Target, a bacterial phage tail assembly protein (possibly one domain of it): MTFDKRLSATIELEFPIEIAGVAVKSVTMRRPKVRDEVAMQRIKGTPSDQAAWLLATLCELAPDEFEQLDAVDSDRLMEQYLAFKGKALSQGSAEE

Starting design, a 63-residue minibinder: QQEQEEQAIVEVLEKLDDDALERLQSITKSYLREYGRGSPAGEFYRMLLYLIMYVEIRRALAA

Backbone model:
């Protein structure tokens, strides 16, 4: 299997979570595919439940595990998702 | 009740053109970073960002 860093990103958690008694200090989000976005629309719940489901799924987290995340860390995951979609590249670098 | 509130917001978001939606997304991210840490206002902006994501995906799949 070939690792391609364009296909996933690892996010270090500011506040580790506990899964099955083990501290989880980072999560790896895979790049979303159309099938993931289609699957989101089939999930029962509010629109925000569906969007959260997609983020959790891309990180291989169950819904209850995703809900354990500190808000800072879940916001970082949203940032990474938007980066994969080409929308979150607001860099602090000087543009001259 | 939350479902009804979210659907009302989604209905408004769906009326925005792509440029307006993208600008709203950027502004909402800014508010979340600046004002929303650990507060009820932050929960609203976080929800709003999720709803914008939801609408963008629906638009992309409908195209």
């Amino acid at each position: 299997m070939t690792f391609d860093k364009r296909l996933s990103a690892t996010i270090e958690l500011e506040f580790p979570i506990e899964i099955a008694g083990v501290a989880v200090k980072s999560v790896t989000m895979r790049r979303p595919k159309v099938r993931d976005e289609v699957a989101m629309q089939r999930i029962k719940g509010t629109p925000s439940d569906q969007a959260a489901w997609l983020l959790a799924t891309l990180c291989e987290l169950a819904p209850d595990e995703f809900e354990q995340l500190d808000a800072v860390d879940s916001d970082r995951l949203m940032e990474q998702y938007l980066a994969f979609k080409g929308k979150a590249l607001s860099q602090g670098s000087a543009e001259e | 009740q939350q479902e009804q509130e979210e659907q009302a917001i989604v209905e408004v978001l769906e009326k925005l053109d792509d440029d307006a939606l993208e600008r709203l997304q950027s502004i909402t991210k800014s508010y979340l970073r600046e004002y929303g840490r650990g507060s009820p206002a932050g929960e609203f902006y976080r929800m709003l960002l999720y709803l914008i994501m939801y609408v963008e995906i629906r638009r992309a799949l409908a195209a």

The site was mostly helical. The binder's third helix lay across a nonpolar patch formed by target Met40, Pro47, Ala51, Leu54, Leu55, Met78 and Tyr81. Its first helix met target Thr46 to Ser48, and its second ran past target Asp75, Glu79 and Leu82. All structures and binding effects described here were computed, and none was measured.

## Step 1

The Met53Leu, Ile57Gly, Leu61Phe variant was predicted to bind far less tightly than the starting design, and was dropped. Binder Met53 had sat in the nonpolar patch, Ile57 against target Glu37 and Met40, and Leu61 against target Glu37, Val38 and Gln41. The variant could not be placed reliably, so its contacts were unknown. Glycine removes a side chain and destabilizes helices, but any of these third-helix substitutions could have been responsible.

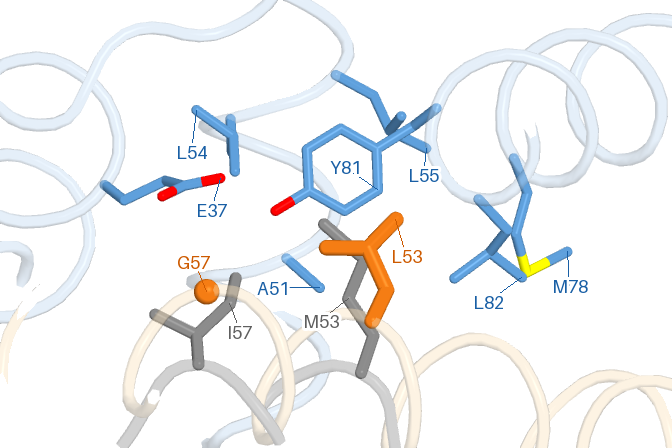
Met53Leu and Ile57Gly near target Glu37, Leu54, Met78 and Tyr81, with old side chains gray, new ones orange and target residues blue. Each close-up shows one of several predicted models, with close polar atoms joined by dashes; some don't hold up in repeat predictions, and the text doesn't count them.

## Step 2

Under Glu22Asp and Lys29Met, both in the second helix, predicted binding improved. Binder Glu22 had made no lasting contact, whereas the shorter Asp22 formed a salt bridge with target Lys87. Binder Lys29 had only grazed target Glu79 and Leu82, while the uncharged Met29 settled against Glu79. Either the new charge pair or the closer packing may have helped. This became the working design.

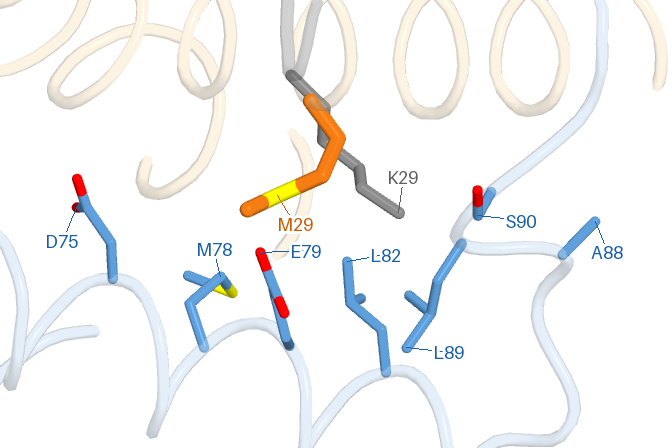
Lys29Met beside target Met78, Glu79 and Leu82.

## Step 3

With Arg33Lys and Arg58Gln, the modelled grip was no tighter or looser than before. Binder Lys33 kept the positive charge and the salt bridge to target Glu79. Gln58 turned a glancing contact with target Gln41 into a hydrogen bond, while binder Met53 lost touch with target Leu55. Neither substitution was kept.

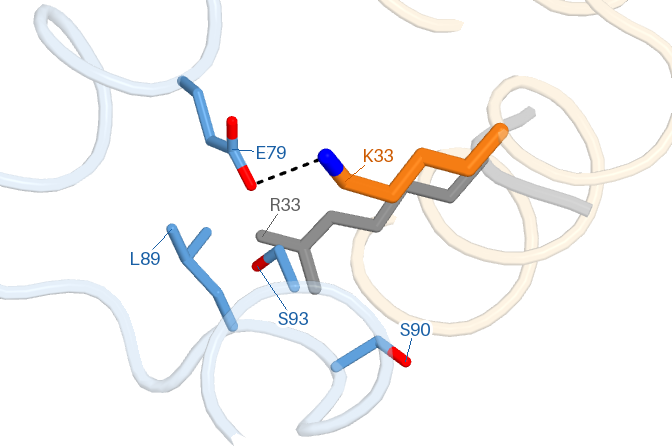
Arg33Lys near target Glu79 and Leu89.

## Step 4

Against the target, the Leu49Ala, Tyr50Leu, Tyr54Trp form was predicted to perform better than the working design. In the third helix, the smaller Ala49 still reached target Met78. Leu50 kept the tyrosine's contacts with target Ser48, Ala51 and Met78 and traded Leu55 for Ala52. Trp54 stayed against target Pro47, added Met40 and hydrogen-bonded to Gln50.

Trimming two side chains while enlarging a third may have seated the helix better, and tryptophan offers both a broad nonpolar face and a hydrogen-bond donor. Binder Met29 also gained target Leu82 and binder Arg46 gained target Ala71, although binder Arg37 lost a salt bridge to target Asp70. All three substitutions were carried forward.

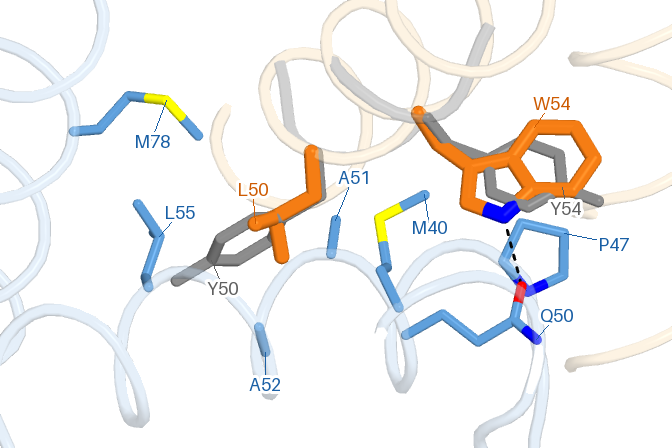
Tyr50Leu and Tyr54Trp among target Met40, Pro47, Gln50, Ala51 and Met78.

## Step 5

The Leu32Lys, Arg46His, Trp54Ile variant was expected to bind far less tightly than the working design. Binder Arg46 had formed a salt bridge with target Asp75, but the shorter, mostly neutral His46 only brushed target Ser74 and Met78. Ile54 stayed against target Met40 and Pro47 but could not hydrogen-bond to Gln50. Binder Lys32 made its own salt bridge to Asp75, apparently too little to compensate. The variant was discarded.

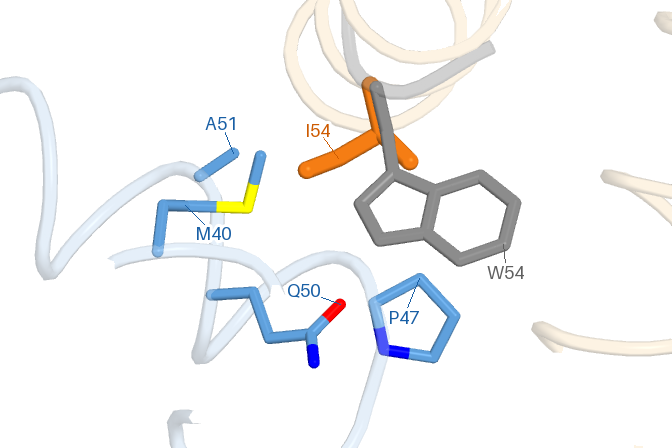
Trp54Ile beside target Met40, Pro47, Gln50 and Ala51.

## Step 6

Computed binding under Asp22Phe and Arg46Lys was severely impaired. Binder Phe22 rested against target Lys87 and Leu89 but had no charge to pair with the lysine. Lys46, though still positive, lost target Ala71 and Asp75 and merely skimmed Ser74. Arginine's longer reach and flat, multi-donor tip may be what engaged Asp75. The working design stood.

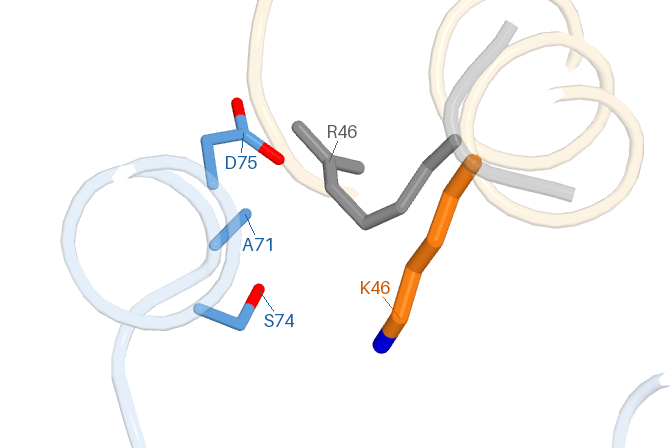
Arg46Lys near target Ala71, Ser74 and Asp75.

## Step 7

The predicted grip of the Ser30Arg, Gly38Asp, Arg58Gln variant was essentially unchanged. Binder positions 30 and 38 had been clear of the target. Now Arg30 hydrogen-bonded to target Ser90 and touched Gln91, and Asp38 grazed target Ala71. Gln58 again hydrogen-bonded to target Gln41. Such polar contacts at the rim compete with water, which may explain the lack of gain. None was retained.

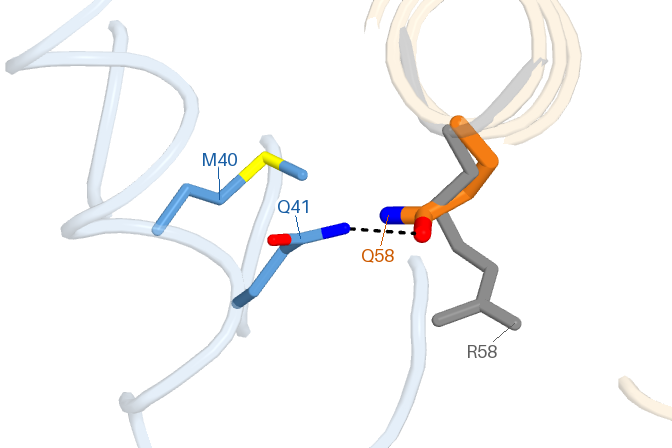
Arg58Gln beside target Met40 and Gln41.

## Step 8

The Glu6Trp, Arg46Tyr, Trp54Phe form performed worse in the prediction than the working design. Binder Glu6 had hydrogen-bonded to target Thr46 and Ser48, including the Ser48 backbone, whereas Trp6 found no stable partner. Tyr46 exchanged the salt bridge to target Asp75 for contact with Met78. Phe54 kept target Met40 and Pro47 but not the bond to Gln50. Each substitution removed a polar link, so the cost could not be assigned, and all were set aside.

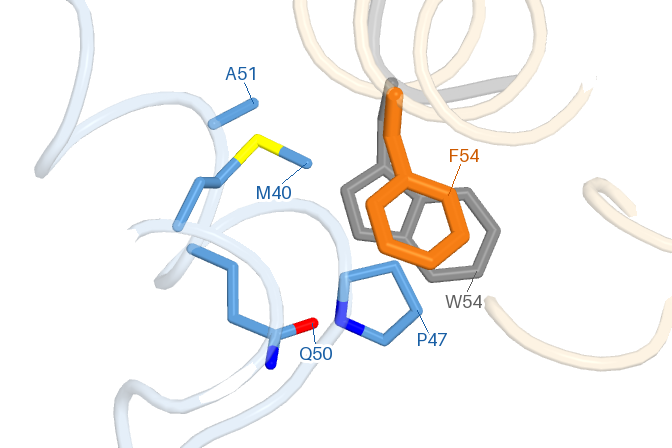
Trp54Phe beside target Met40, Pro47 and Gln50.

## Step 9

The Val10Ile, Gly36Pro variant was predicted to bind about as tightly as the working design. In the first helix, Ile10 lay against target Pro47 much as valine had. In the binder's loop, Pro36 picked up target Val72 while neighboring Arg37 lost it, plausibly an even exchange. The working design was unchanged.

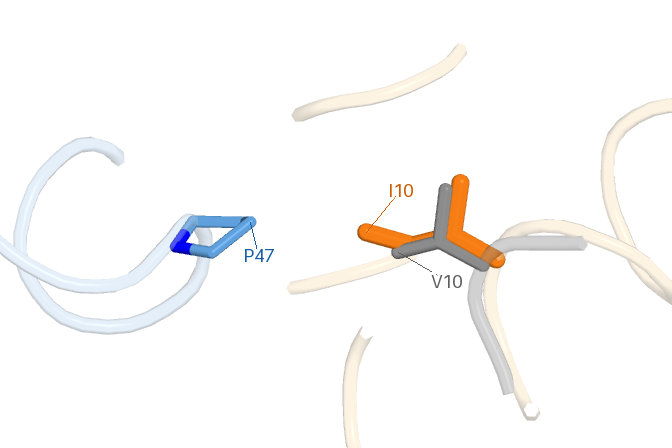
Val10Ile beside target Pro47.

## Step 10

Under Glu3Met, Gln4Glu and Arg33Lys, modelled binding was preserved. Binder Met3 kept target Thr46 and added Pro47, and position 4 stayed out of contact. This time Lys33 hardly reached target Glu79, suggesting that the salt bridge there contributed little. The substitutions were not adopted.

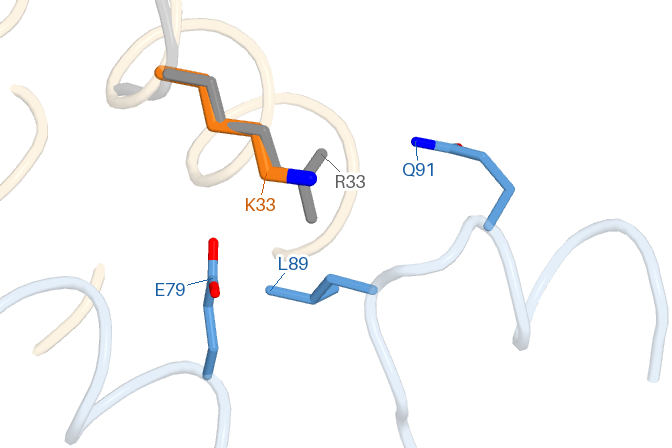
Arg33Lys near target Glu79, Leu89 and Gln91.

## Step 11

With Glu56Gln and Arg58Gln, the computed grip stayed about the same. Neutral Gln56 gave up the binder's third-helix salt bridge to target Lys87, and Gln58 once more hydrogen-bonded to target Gln41. The bridge seemed dispensable, perhaps because binder Asp22 also paired with that lysine. Neither substitution went forward.

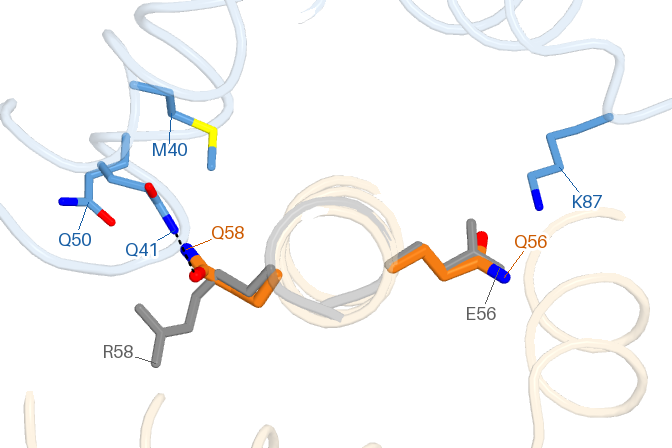
Glu56Gln and Arg58Gln with target Gln41 and Lys87.

## Step 12

Against the target, the Arg46Lys, Trp54Phe form was expected to do worse than the working design, and was rejected. Binder Lys46 again missed target Ala71 and Asp75. Phe54 touched target Met40, Pro47 and Gln50, but lacked the ring NH needed for a hydrogen bond. The drop was smaller than in step 6, which shared Arg46Lys, hinting that Asp22Phe had carried a cost of its own.

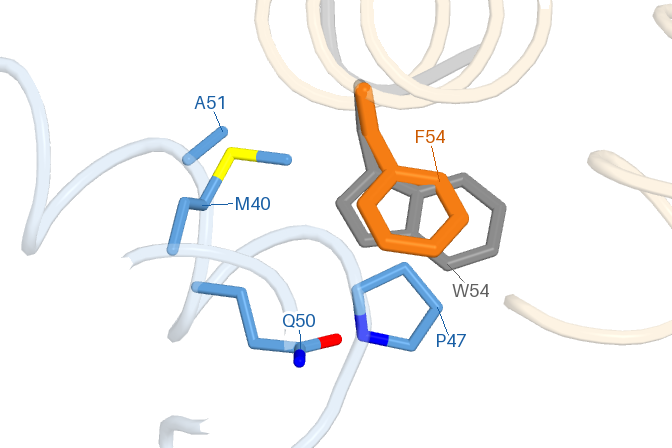
Trp54Phe among target Met40, Pro47, Gln50 and Ala51.

## Step 13

The Gln7Pro, Met53Gly, Glu56Arg variant was predicted to bind far less tightly, and was dropped. Binder Met53 had contacted target Ala51, Leu54, Leu55, Met78 and Tyr81, whereas Gly53 only brushed Met78. Arg56 left the like-charged target Lys87 for Leu82, and Pro7 lost a faint contact with target Pro47. The binder also shifted on the target. Emptying the nonpolar pocket was a likely cause, though proline and glycine could also have disturbed the helices.

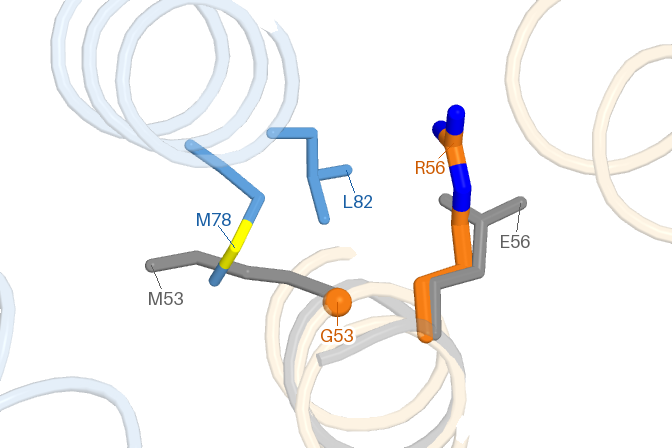
Met53Gly and Glu56Arg near target Met78 and Leu82, with the old binder overlaid on the new pose.

## Step 14

Predicted binding under Ala20Gly, Arg33Lys and Arg37Ser held steady. Binder position 20 remained away from the target, and Lys33 again lost the salt bridge to target Glu79. In the loop, the small Ser37 touched target Ala71 where arginine had touched Val72. These positions appeared tolerant, and the working design stayed as it was.

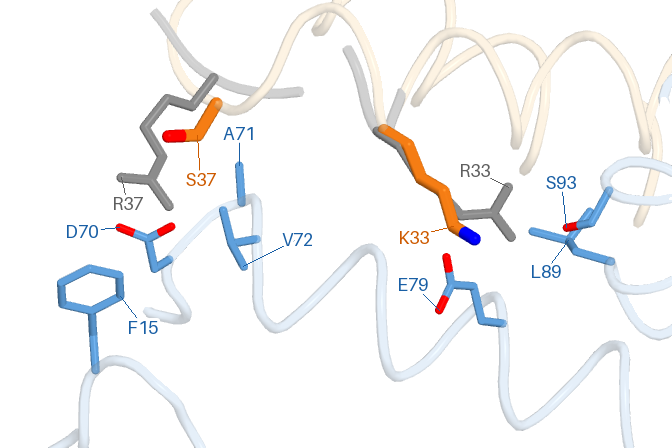
Arg37Ser and Arg33Lys near target Ala71, Val72 and Glu79.

## Step 15

The modelled grip of the Met53Tyr, Leu61Gln variant was far looser than before. No dependable binding arrangement emerged, so contacts could not explain the loss. A rigid tyrosine may not have fitted the pocket that flexible binder Met53 filled, and glutamine put a polar group where Leu61 had covered target Val38. Both were discarded.

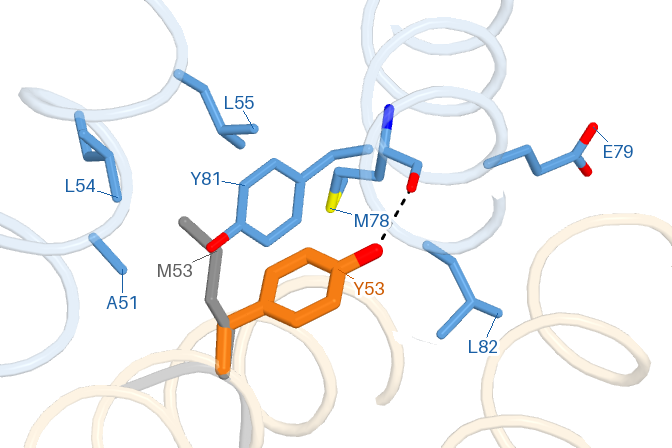
Met53Tyr among target Ala51, Leu54, Leu55, Met78 and Tyr81.

## Step 16

The Ala20Gly, Ser26Arg, Gly36Pro form was computed to perform on a par with the working design. Binder Arg26 lay against target Leu89, which serine had only grazed, and positions 20 and 36 made no persistent contact before or after. The extra contact with this target loop seemed to matter little, and nothing was carried forward.

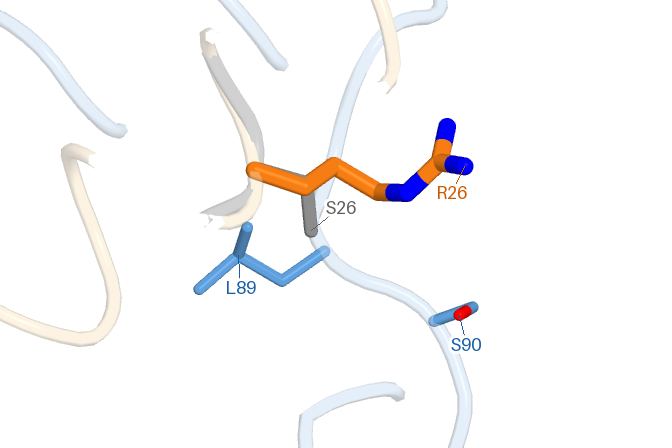
Ser26Arg beside target Leu89 and Ser90.

## Step 17

The Gln25Glu, Arg37His, Ile57Ala variant was expected to bind far less tightly than the working design. Binder Glu25 still touched target Leu82, Ala57 still touched target Glu37 and Met40, and His37 added target Ala71 and a hydrogen bond to Asp75. Elsewhere, binder Arg46 lost target Ala71, Leu50 lost target Ala52, and Glu56 lost its bridge to target Lys87.

The contacts did not clearly explain so large a drop. Alanine's smaller nonpolar surface, or a new charge beside a leucine, might have contributed. The variant was set aside.

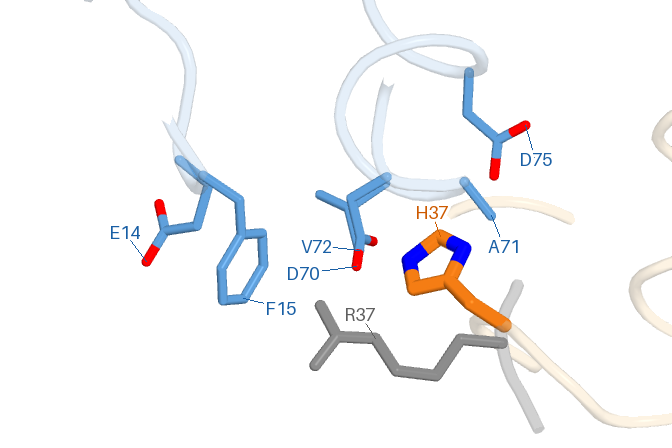
Arg37His near target Ala71, Val72 and Asp75.

## Step 18

Under Gln2Asn, Arg46Met and Leu51Tyr, predicted binding was badly impaired. Binder position 2 stayed out of contact. Uncharged Met46 left target Ala71 and Asp75 for Ser74 and Met78. Tyr51 kept leucine's contacts with target Pro47 and Ser48, but binder Glu6 lost its hydrogen bonds to target Thr46 and the Ser48 backbone, possibly crowded by the ring. The working design stood.

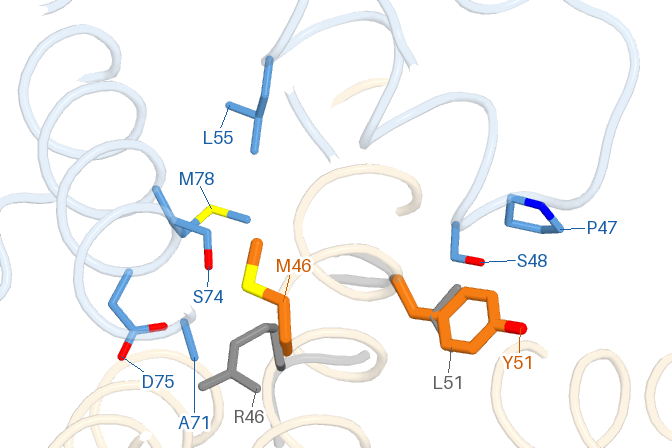
Arg46Met and Leu51Tyr near target Pro47, Ser48, Ser74, Asp75 and Met78.

## Step 19

With Asp19Glu and Ser26Ala, the computed grip was neither tighter nor looser. Binder position 19 stayed clear of the target. Ala26 rested against target Leu89, as the much larger arginine had, again suggesting little preference at this edge. Neither was kept.

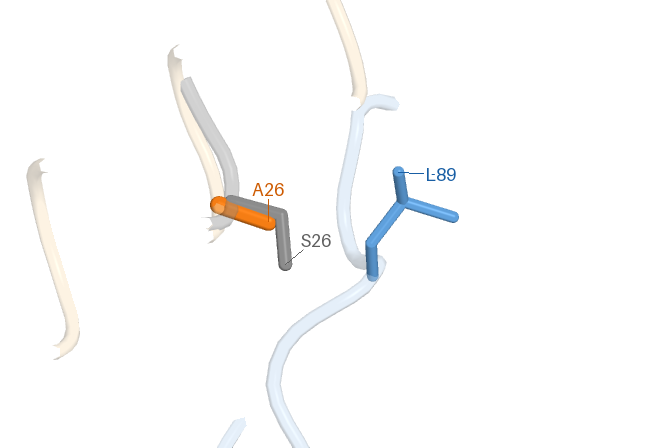
Ser26Ala beside target Leu89.

## The final design

The best design came from step 4 and carried Glu22Asp, Lys29Met, Leu49Ala, Tyr50Leu and Tyr54Trp. It was predicted to bind far better than the start, with a confidently modelled interface.

Final sequence: QQEQEEQAIVEVLEKLDDDALDRLQSITMSYLREYGRGSPAGEFYRMLALLIMWVEIRRALAA

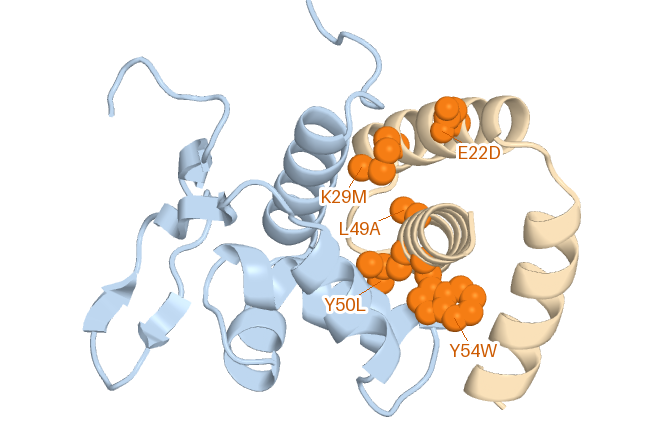
The final complex, with the target pale blue, the binder pale orange and side chains that differ from the start as orange spheres.

## What the predictions favor

The predictions favored a third helix fitted closely to the target's nonpolar patch. That meant flexible methionine at binder position 53, small Ala49 and mid-sized Leu50 by target Met78, and tryptophan at 54 to cover target Met40 and Pro47 while bonding to Gln50. Aliphatic Leu51, Ile57 and Leu61 completed the face. Substitutions always came in groups, so individual roles remain inferences.

Around that core, the favored binder had Arg46 paired with target Asp75, and every variant replacing it lost predicted binding, even with lysine. It also had Asp22 facing target Lys87, Met29 against target Met78, Glu79 and Leu82, and Glu6 hydrogen-bonded to target Thr46 and Ser48. Extra rim contacts from binder positions 26, 30 and 58 brought no predicted gain, and the salt bridges from 33 and 56 appeared expendable.

The changes to avoid, on these predictions, were replacing binder Arg46 or Met53, shrinking Trp54 or Ile57, and putting aromatic rings at positions 6, 22 or 51.